Engineer: The target is an ETX/MTX2-family toxin from Paenibacillaceae, possibly one domain of it, and the binder is a 74-residue minibinder.
Target sequence: MSFILLLVLVPSVSADSVKPFKILTPEQLISYYESTASLSTNSFQDSKSFINKYKSLPREKQEKIVKYLNDPNFLKTLFTATTSSLNNTEEQSFFNGDLIISTQTIETTSEPSINSYGVSTLAIGDTEIFSKGIEATATLLGIDWYKLRLSFEVEIKVVAKDTSKISRILRHSADVIQNWVPMAQINKNPDTPHITSDGYYAYFTCNWEFKEATTGIVIGTKHQWISVSKAKEADGGMYNL
Starting binder sequence: QSMTPEELAAEFKRQFDAATAETGSQPQALYQLKKNFFKMLDDGDGDDDDREITYRAGIKLLKYYEKLVEENQQ

Co-folded model of the target and the binder:
């Protein structure tokens, strides 16, 4: 009886009651990034380049960034802003142009396929490989803060005279290219890419979870998507769930 | 077989309004609308020109509803 009650009375409060984001000066922000850079598992992130870009800003802009990162209204916008009319490139501007949320379709680098190297697409059975992606980027005072990428490598096969179809997805990836927002963790939940039964379209999606870094509470979920046609035209977008 | 752009727009509105009423959430209604559209493309039949017209109309409509939902969340 009393043994269970004694276990419940043991305090479990973390000594880390000060939130990690009590950063009030540019020097504290730089120190934070320098101290956490070696802990990153993201192969795309280049903390030295980011820190150098921040240091090269005029002091006034460095201080303005620190103020934004401590402003709940800015943080709400950063986590909930979307680009609702996405084509090849779209931008939305907030806070008098200081924050820009943009999206663009891209051609990503892929390894050459032996089957597609130097091959004409005119003969039945020939294949062609292309890569398409979509990036969503949050830019604050000229520096990219988060960037989310969907990409896939698509094979088109000639199935009849003058007729081709998307035949398979060779590779696909959902990547946090960078995240320099100190109070946020971004986690991926991608779906398997799909090719329509007629081979005319392929599409790929990811649900991005934005979590508050100290509590693990999910702040929001963004759905990002890309589609391509066999004509190699890409479309897509990102919106909050 | 293939919906005209006008028919597709009416169907998107019907689905979006119904899902919004059912879920109480425009973002969830948009998610469902997108899923239904790509399923319709997957199940669809028709020649390349008809599919391209439907695809382009549907993409425009999805982007319209994405912006609508964003504006209503401000």
């Amino acid at each position: 009886m009393s043994f269970i009650l004694l276990l419940v009375l043991v305090p479990s409060v973390s000594a880390d009651s000060v939130k990690p984001f009590k950063i009030l000066t540019p020097e504290q922000l730089i120190s934070y990034y320098e101290s956490t850079a070696s802990l990153s598992t993201n192969s795309f992130q280049d903390s030295k380049s980011f820190i150098n870009k921040y240091k090269s800003l005029p002091r006034e802009k460095q201080e303005k960034i620190v103020k934004y990162l401590n402003d709940p209204n800015f943080l709400k916008t950063l986590f909930t802003a979307t680009t609702s009319s996405l084509n090849n490139t779209e931008e939305q501007s907030f806070f008098n142009g200081d924050l820009i949320i943009s999206t663009q379709t891209i051609e990503t680098t892929s390894e050459p396929s032996i089957n597609s190297y130097g091959v004409s697409t005119l003969a039945i059975g020939d294949t062609e490989i292309f890569s398409k992606g979509i990036e969503a980027t949050a830019t604050l005072l000229g520096i990219d803060w988060y960037k989310l990428r969907l990409s896939f490598e698509v094979e088109i096969k000639v199935v009849a005279k003058d007729t081709s179809k998307i035949s398979r997805i060779l590779r696909h990836s959902a990547d946090v290219i960078q995240n320099w927002v100190p109070m946020a963790q971004i986690n991926k939940n991608p779906d398997t890419p799909h090719i329509t039964s007629d081979g005319y379209y392929a599409y790929f999606t990811c649900n991005w979870e934005f979590k508050e870094a100290t509590t693990g509470i999910v702040i929001g979920t963004k759905h990002q998507w890309i589609s391509v046609s066999k004509a190699k035209e890409a479309d897509g977008g990102m919106y909050n769930l | 077989q293939s919906m005209t752009p006008e028919e597709l727009a009416a169907e998107f509105k019907r689905q979006f309004d119904a899902a919004t009423a059912e879920t109480g959430s425009q973002p969830q209604a948009l998610y469902q609308l997108k899923k239904n559209f790509f399923k319709m493309l997957d199940d669809g039949d028709g020649d390349d020109d008809d599919r391209e017209i439907t695809y382009r109309a549907g993409i425009k409509l999805l982007k319209y509803y994405e912006k609508l939902v964003e504006e209503n969340q401000q």
How does this starting design sit?

Analyst: It lies with helices 2 and 3 against the target; helix 1 makes no listed contact. From helix 2, Phe38 reaches the target's Tyr203, Trp225 and Ser227, and Lys34 reaches His223, Trp225 and Tyr239. From helix 3, Tyr55, Arg56 and Ile59 meet a strand surface that also carries the acids Glu233 and Asp235. A structure prediction model generates every pose and binding outcome we discuss; none is a laboratory measurement.

Engineer: Binder Arg56, on helix 3, forms a salt bridge with target Glu233. Tag the R56N mutant with one of: better, worse, tie.

Analyst: Worse, by a large predicted margin, so the parent sequence stays as it is. The model settles on no reliable pose, leaving no new contacts to read. Asparagine is uncharged and cannot replace the salt bridge, which probably matters beside an acidic residue.

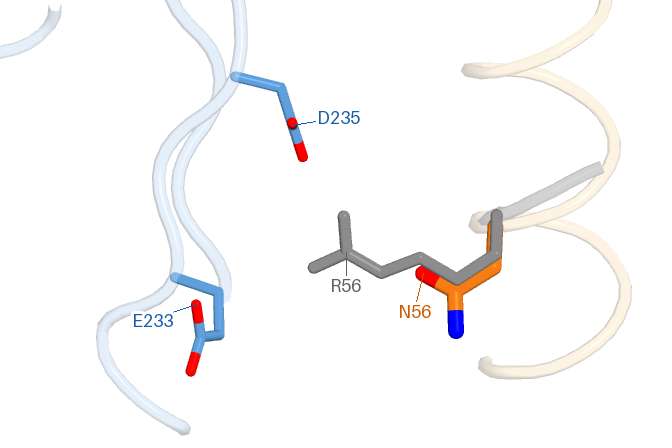
Close-up of R56N, with the old side chain in gray, the new one in orange and the target's Glu233 and Asp235 in blue. Here and below, any dashes link polar atoms that lie close in one sampled model; only those that persist from model to model count as bonds in the text.

Engineer: Next to it on helix 3, binder Tyr55 packs against target Tyr201 and hydrogen-bonds to Ser227 and Asp235. Does Y55L weaken or strengthen the binder's grip?

Analyst: It weakens it, and the predicted loss is large. The parent sequence is unchanged. Again the mutant has no trustworthy pose. Leucine is greasy but has no polar group, so it cannot make tyrosine's hydrogen bonds; that is a likely part of the cost.

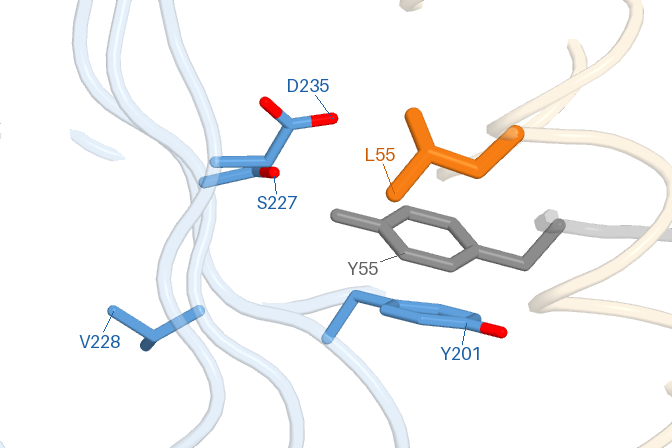
Close-up of Y55L with the target's Tyr201, Ser227, Val228 and Asp235.

Engineer: Take the same tyrosine, with the same contacts, but mutate it to a long, positively charged side chain: Y55K. Is that a gain or a loss for binding, in your view?

Analyst: Seemingly a loss, and a large one by prediction, so Tyr55 stays in the parent sequence. The model cannot place this mutant confidently either. Lysine is polar but lacks an aromatic ring. Taken with Y55L, this suggests that the site wants both qualities of tyrosine at once.

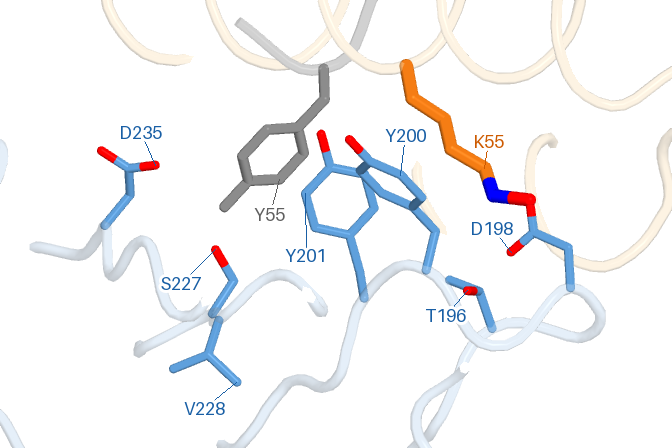
Close-up of Y55K with the target's Thr196, Asp198, Tyr200, Tyr201, Ser227, Val228 and Asp235.

Engineer: On helix 2, binder Phe38 packs against target Tyr203, Trp225 and Ser227. Claim: the F38V mutant is a better binder than the parent sequence. Agree or disagree?

Analyst: Disagree; it is predicted to bind plainly worse, and the parent sequence keeps Phe38. No dependable pose emerges. Valine is smaller and not aromatic, so it probably covers less of the Tyr203 and Trp225 surface.

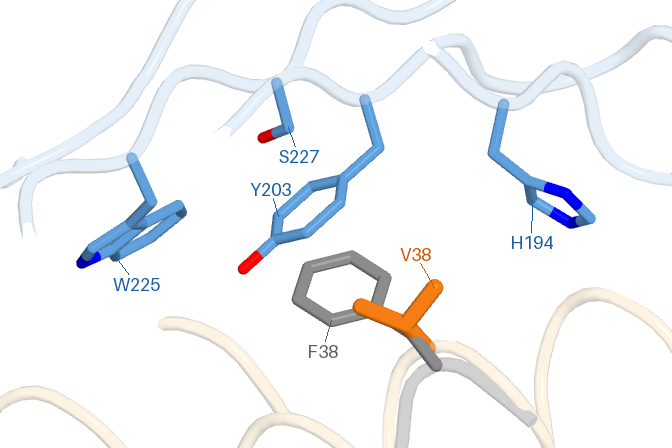
Close-up of F38V with the target's His194, Tyr203, Trp225 and Ser227.

Engineer: At the start of helix 3, binder Asp48 packs against target Tyr200 and forms a salt bridge with Lys230. True or false: D48E would cost the binder some of its binding to the target.

Analyst: False; the model predicts a large gain, and D48E enters the parent sequence. Glu48 keeps both partners and now also packs against Lys230. Elsewhere, binder Glu52 gains a hydrogen bond to Tyr201, while Leu41 and Asp42 lose their packing on Tyr201 and Thr196. The longer acid may simply reach the lysine better, though these contact changes look modest for so large a gain.

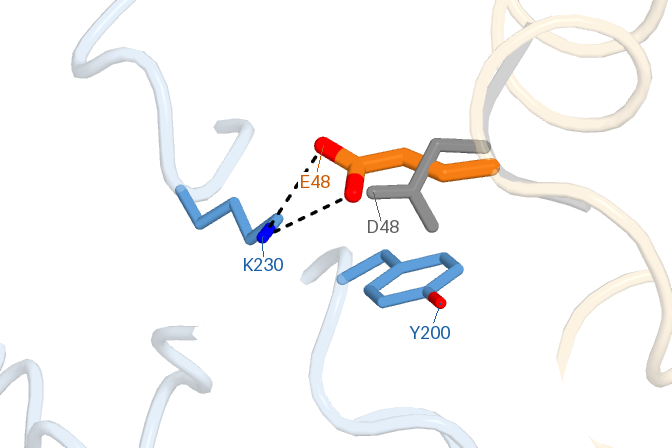
Close-up of D48E with the target's Tyr200 and Lys230.

Engineer: In this new parent, binder Glu52 hydrogen-bonds to target Tyr201 through both backbone and side chain, yet sits near the like charge of Glu233. Tag E52Q: better, worse or tie?

Analyst: Worse, with a large predicted drop, so Glu52 stays. Gln52 hydrogen-bonds to Glu233 instead of Tyr201. Asp42 and Arg51 pick up packing on Thr196 and Asp198, but Arg56 loses a salt bridge with Asp235 and Glu66 loses its packing on Trp225. Removing the like charge does not rescue the mutant, and the contacts don't show which change matters most.

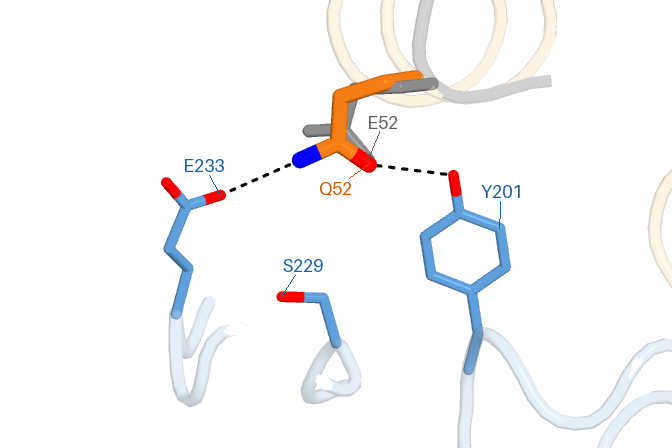
Close-up of E52Q with the target's Tyr201, Ser229 and Glu233.

Engineer: Binder Ile59, further along helix 3, packs against target Trp225 and Asp235. Would I59K strengthen or weaken the grip?

Analyst: Weaken it, heavily, according to the prediction; the parent sequence keeps Ile59. The mutant's own pose is too uncertain to interpret. A charged lysine is a poor substitute for a greasy side chain against tryptophan, and having Asp235 nearby evidently doesn't make up for that.

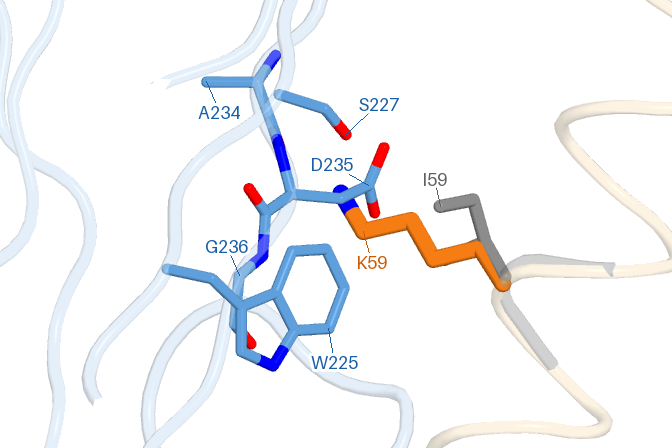
Close-up of I59K, laid onto the earlier design's pose, with the target's Trp225, Ser227, Ala234, Asp235 and Gly236.

Engineer: Binder Lys63 packs against target Ser85 and Leu86, hydrogen-bonds to the backbone of Ser85 and forms a salt bridge with Asp235. Is K63A a gain or a loss?

Analyst: Seemingly a loss, again predicted to be large, and the parent sequence holds. There is no confident pose to inspect. Alanine is short and uncharged, so it can supply neither the salt bridge nor the side-chain hydrogen bond, which may explain the drop in this parent.

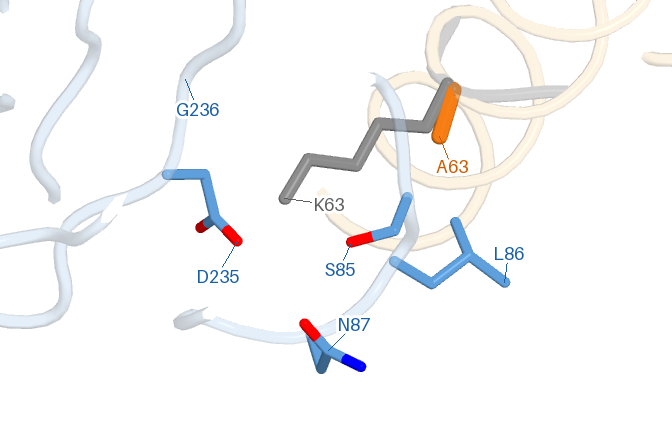
Close-up of K63A, laid onto the earlier design's pose, with the target's Ser85, Leu86, Asn87, Asp235 and Gly236.

Engineer: Back on helix 2, binder Lys34 hydrogen-bonds to target His223 and packs against His223 and Trp225. Claim: K34E, a charge reversal, binds better than the parent sequence. Agree or disagree?

Analyst: Agree; the predicted improvement is large, and K34E joins D48E in the parent sequence. Glu34 keeps the contacts with His223 and Trp225 and adds a hydrogen bond to Tyr239. Meanwhile Lys63 loses its packing on Ser85 and its salt bridge with Asp235. An acid can pair well with histidine and tyrosine, which plausibly favors glutamate here.

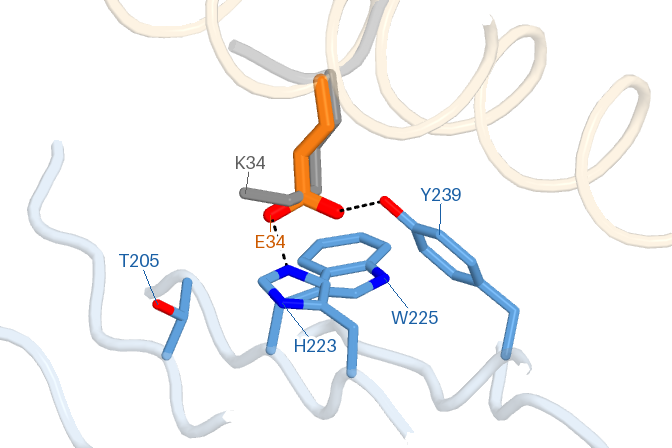
Close-up of K34E with the target's Thr205, His223, Trp225 and Tyr239.

Engineer: Binder Arg51, on helix 3, forms a salt bridge with target Asp198, packs against Tyr200 and makes a backbone hydrogen bond to Tyr201. True or false: R51H would cost the binder some of its binding.

Analyst: False; binding is predicted to be retained at about the same level. With no gain, the parent sequence keeps Arg51. His51 hydrogen-bonds to Asp198, still packs against Tyr200 and keeps the backbone bond, while Lys67 gains a salt bridge with Glu90. Histidine is still polar enough to engage the aspartate, which may be why little changes.

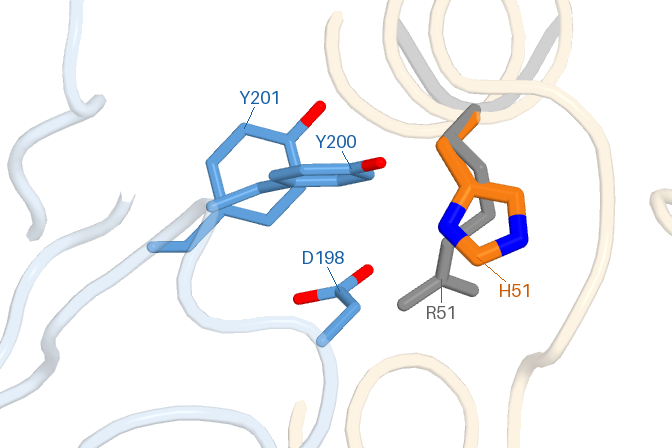
Close-up of R51H with the target's Asp198, Tyr200 and Tyr201.

Engineer: Binder Glu66, late in helix 3, hydrogen-bonds to target Ser84 and Trp225 and packs against Tyr239. Better, worse or tie for E66L?

Analyst: Tie, as predicted, so the parent sequence stands. Leu66 gives up both hydrogen bonds but packs against Thr83, Ser84 and Tyr239. Greasy contact seems to offset the lost polar ones.

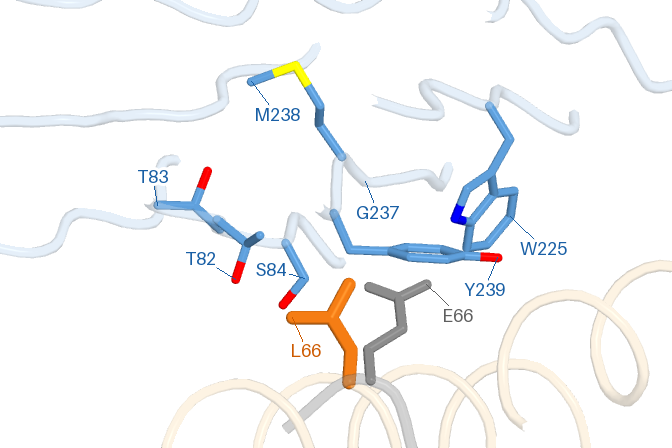
Close-up of E66L with the target's Thr82, Thr83, Ser84, Trp225, Gly237, Met238 and Tyr239.

Engineer: Return to Arg51, with its Asp198 salt bridge, Tyr200 packing and backbone bond to Tyr201. Does R51M, which removes the charge altogether, strengthen or weaken the grip?

Analyst: Neither; the predicted grip is essentially unchanged, and Arg51 remains in the parent sequence. Met51 loses Asp198 but keeps Tyr200 and the backbone bond. Elsewhere, Arg56 packs against Glu233, and Lys63 regains Ser85 and the Asp235 salt bridge. With R51H, this suggests that the Asp198 salt bridge is dispensable.

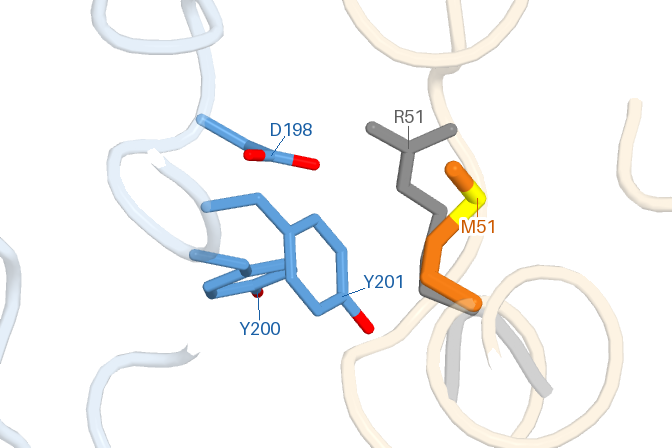
Close-up of R51M with the target's Asp198, Tyr200 and Tyr201.

Engineer: Glu52 again, still hydrogen-bonded to target Tyr201 through backbone and side chain. Is E52M a gain or a loss?

Analyst: Seemingly neither; the model calls it a wash, and the parent sequence keeps Glu52. Met52 swaps the hydrogen bonds for packing on Tyr201 and Ser229. Tyr55 also touches Ser229, Lys63 regains Ser85 and Asp235, and Arg56 loses its Asp235 salt bridge. Methionine's greasy contact may compensate. E52Q fares far worse, but in the parent before K34E, so the two aren't a clean comparison.

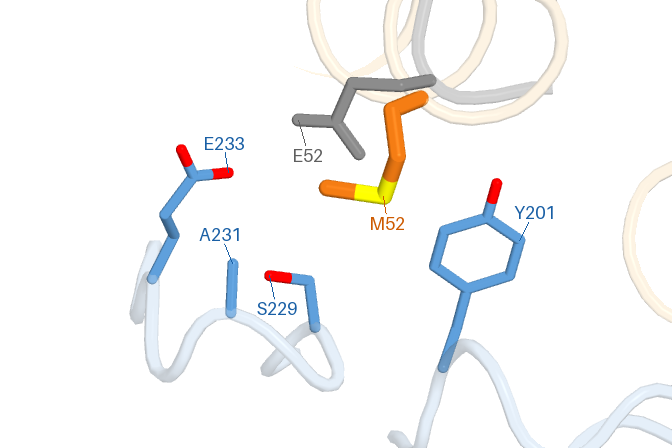
Close-up of E52M with the target's Tyr201, Ser229, Ala231 and Glu233.

Engineer: In the current parent, Lys63 touches only target Leu86. Claim: K63A now binds better than the parent sequence. Agree or disagree?

Analyst: Disagree; it is predicted to be about equal, so Lys63 stays. Ala63 still packs against Leu86, though Asp42 loses its contacts with His194. The earlier K63A mutant starts from a lysine with a salt bridge to Asp235; here there is none to lose, which may explain the different result.

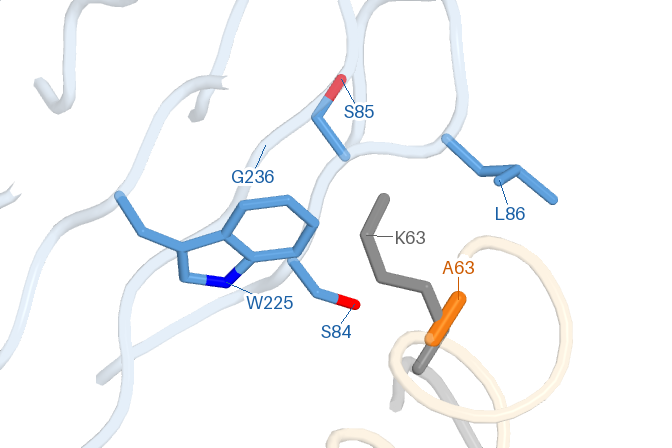
Close-up of K63A with the target's Ser84, Ser85, Leu86, Trp225 and Gly236.

Engineer: Binder Tyr31, on helix 2, packs against target His223 and Leu241. True or false: Y31E would cost the binder some of its binding.

Analyst: False; binding is predicted to hold at about the same level, and the parent sequence keeps Tyr31. Glu31 loses His223, still packs against Leu241 and gains a backbone hydrogen bond to Tyr239. That new bond may balance the lost aromatic contact.

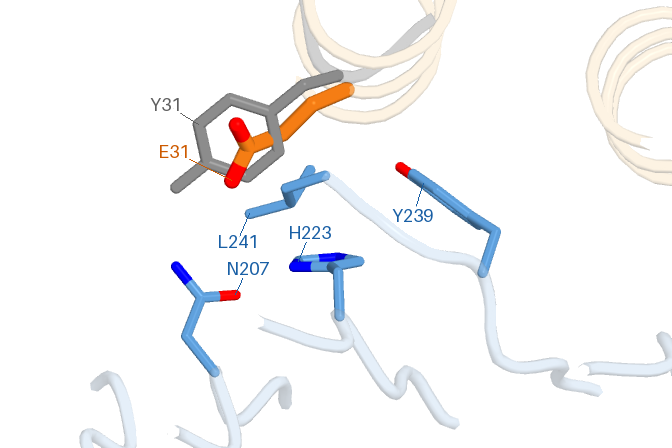
Close-up of Y31E with the target's Asn207, His223, Tyr239 and Leu241.

Engineer: Which design comes out best overall?

Analyst: The parent sequence carrying K34E + D48E, predicted to bind far better than the starting design.
Final binder sequence: QSMTPEELAAEFKRQFDAATAETGSQPQALYQLEKNFFKMLDDGDGDEDDREITYRAGIKLLKYYEKLVEENQQ

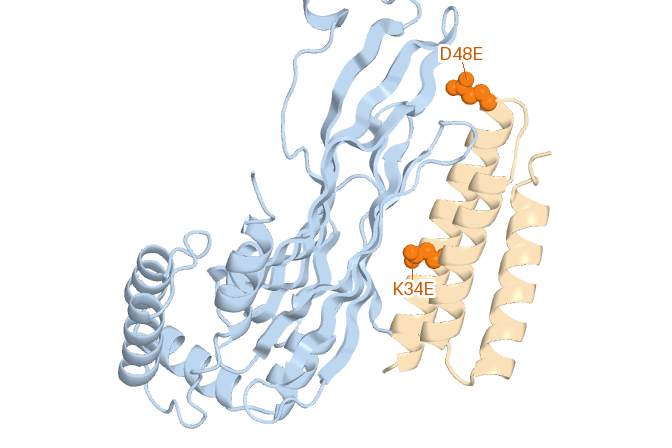
The whole final complex, with the target in pale blue, the binder in pale orange and the side chains that differ from the start as orange spheres.

Engineer: So what does this target want from a binder?

Analyst: The predictions favor a greasy and aromatic core flanked by well-placed charges. Position 38 wants a large aromatic against Tyr203 and Trp225, and position 59 a greasy side chain against Trp225. Position 55 favors tyrosine, since neither leucine nor lysine replaces it. Position 56 favors arginine facing Glu233 and Asp235, though only asparagine is tried there. Glutamate suits position 48, opposite Lys230, and position 34, beside His223 and Tyr239.

Positions 31, 51 and 66 look tolerant: each accepts quite different side chains with little predicted change. Positions 52 and 63 call for more caution. Glutamine at 52 and alanine at 63 do badly before K34E, while methionine at 52 and alanine at 63 are neutral after it. What to avoid is shrinking Phe38, putting a charge at 59, or stripping the charge from 56. Asp42 and Glu70 also make polar contacts, but no mutation tests them, so their importance remains open.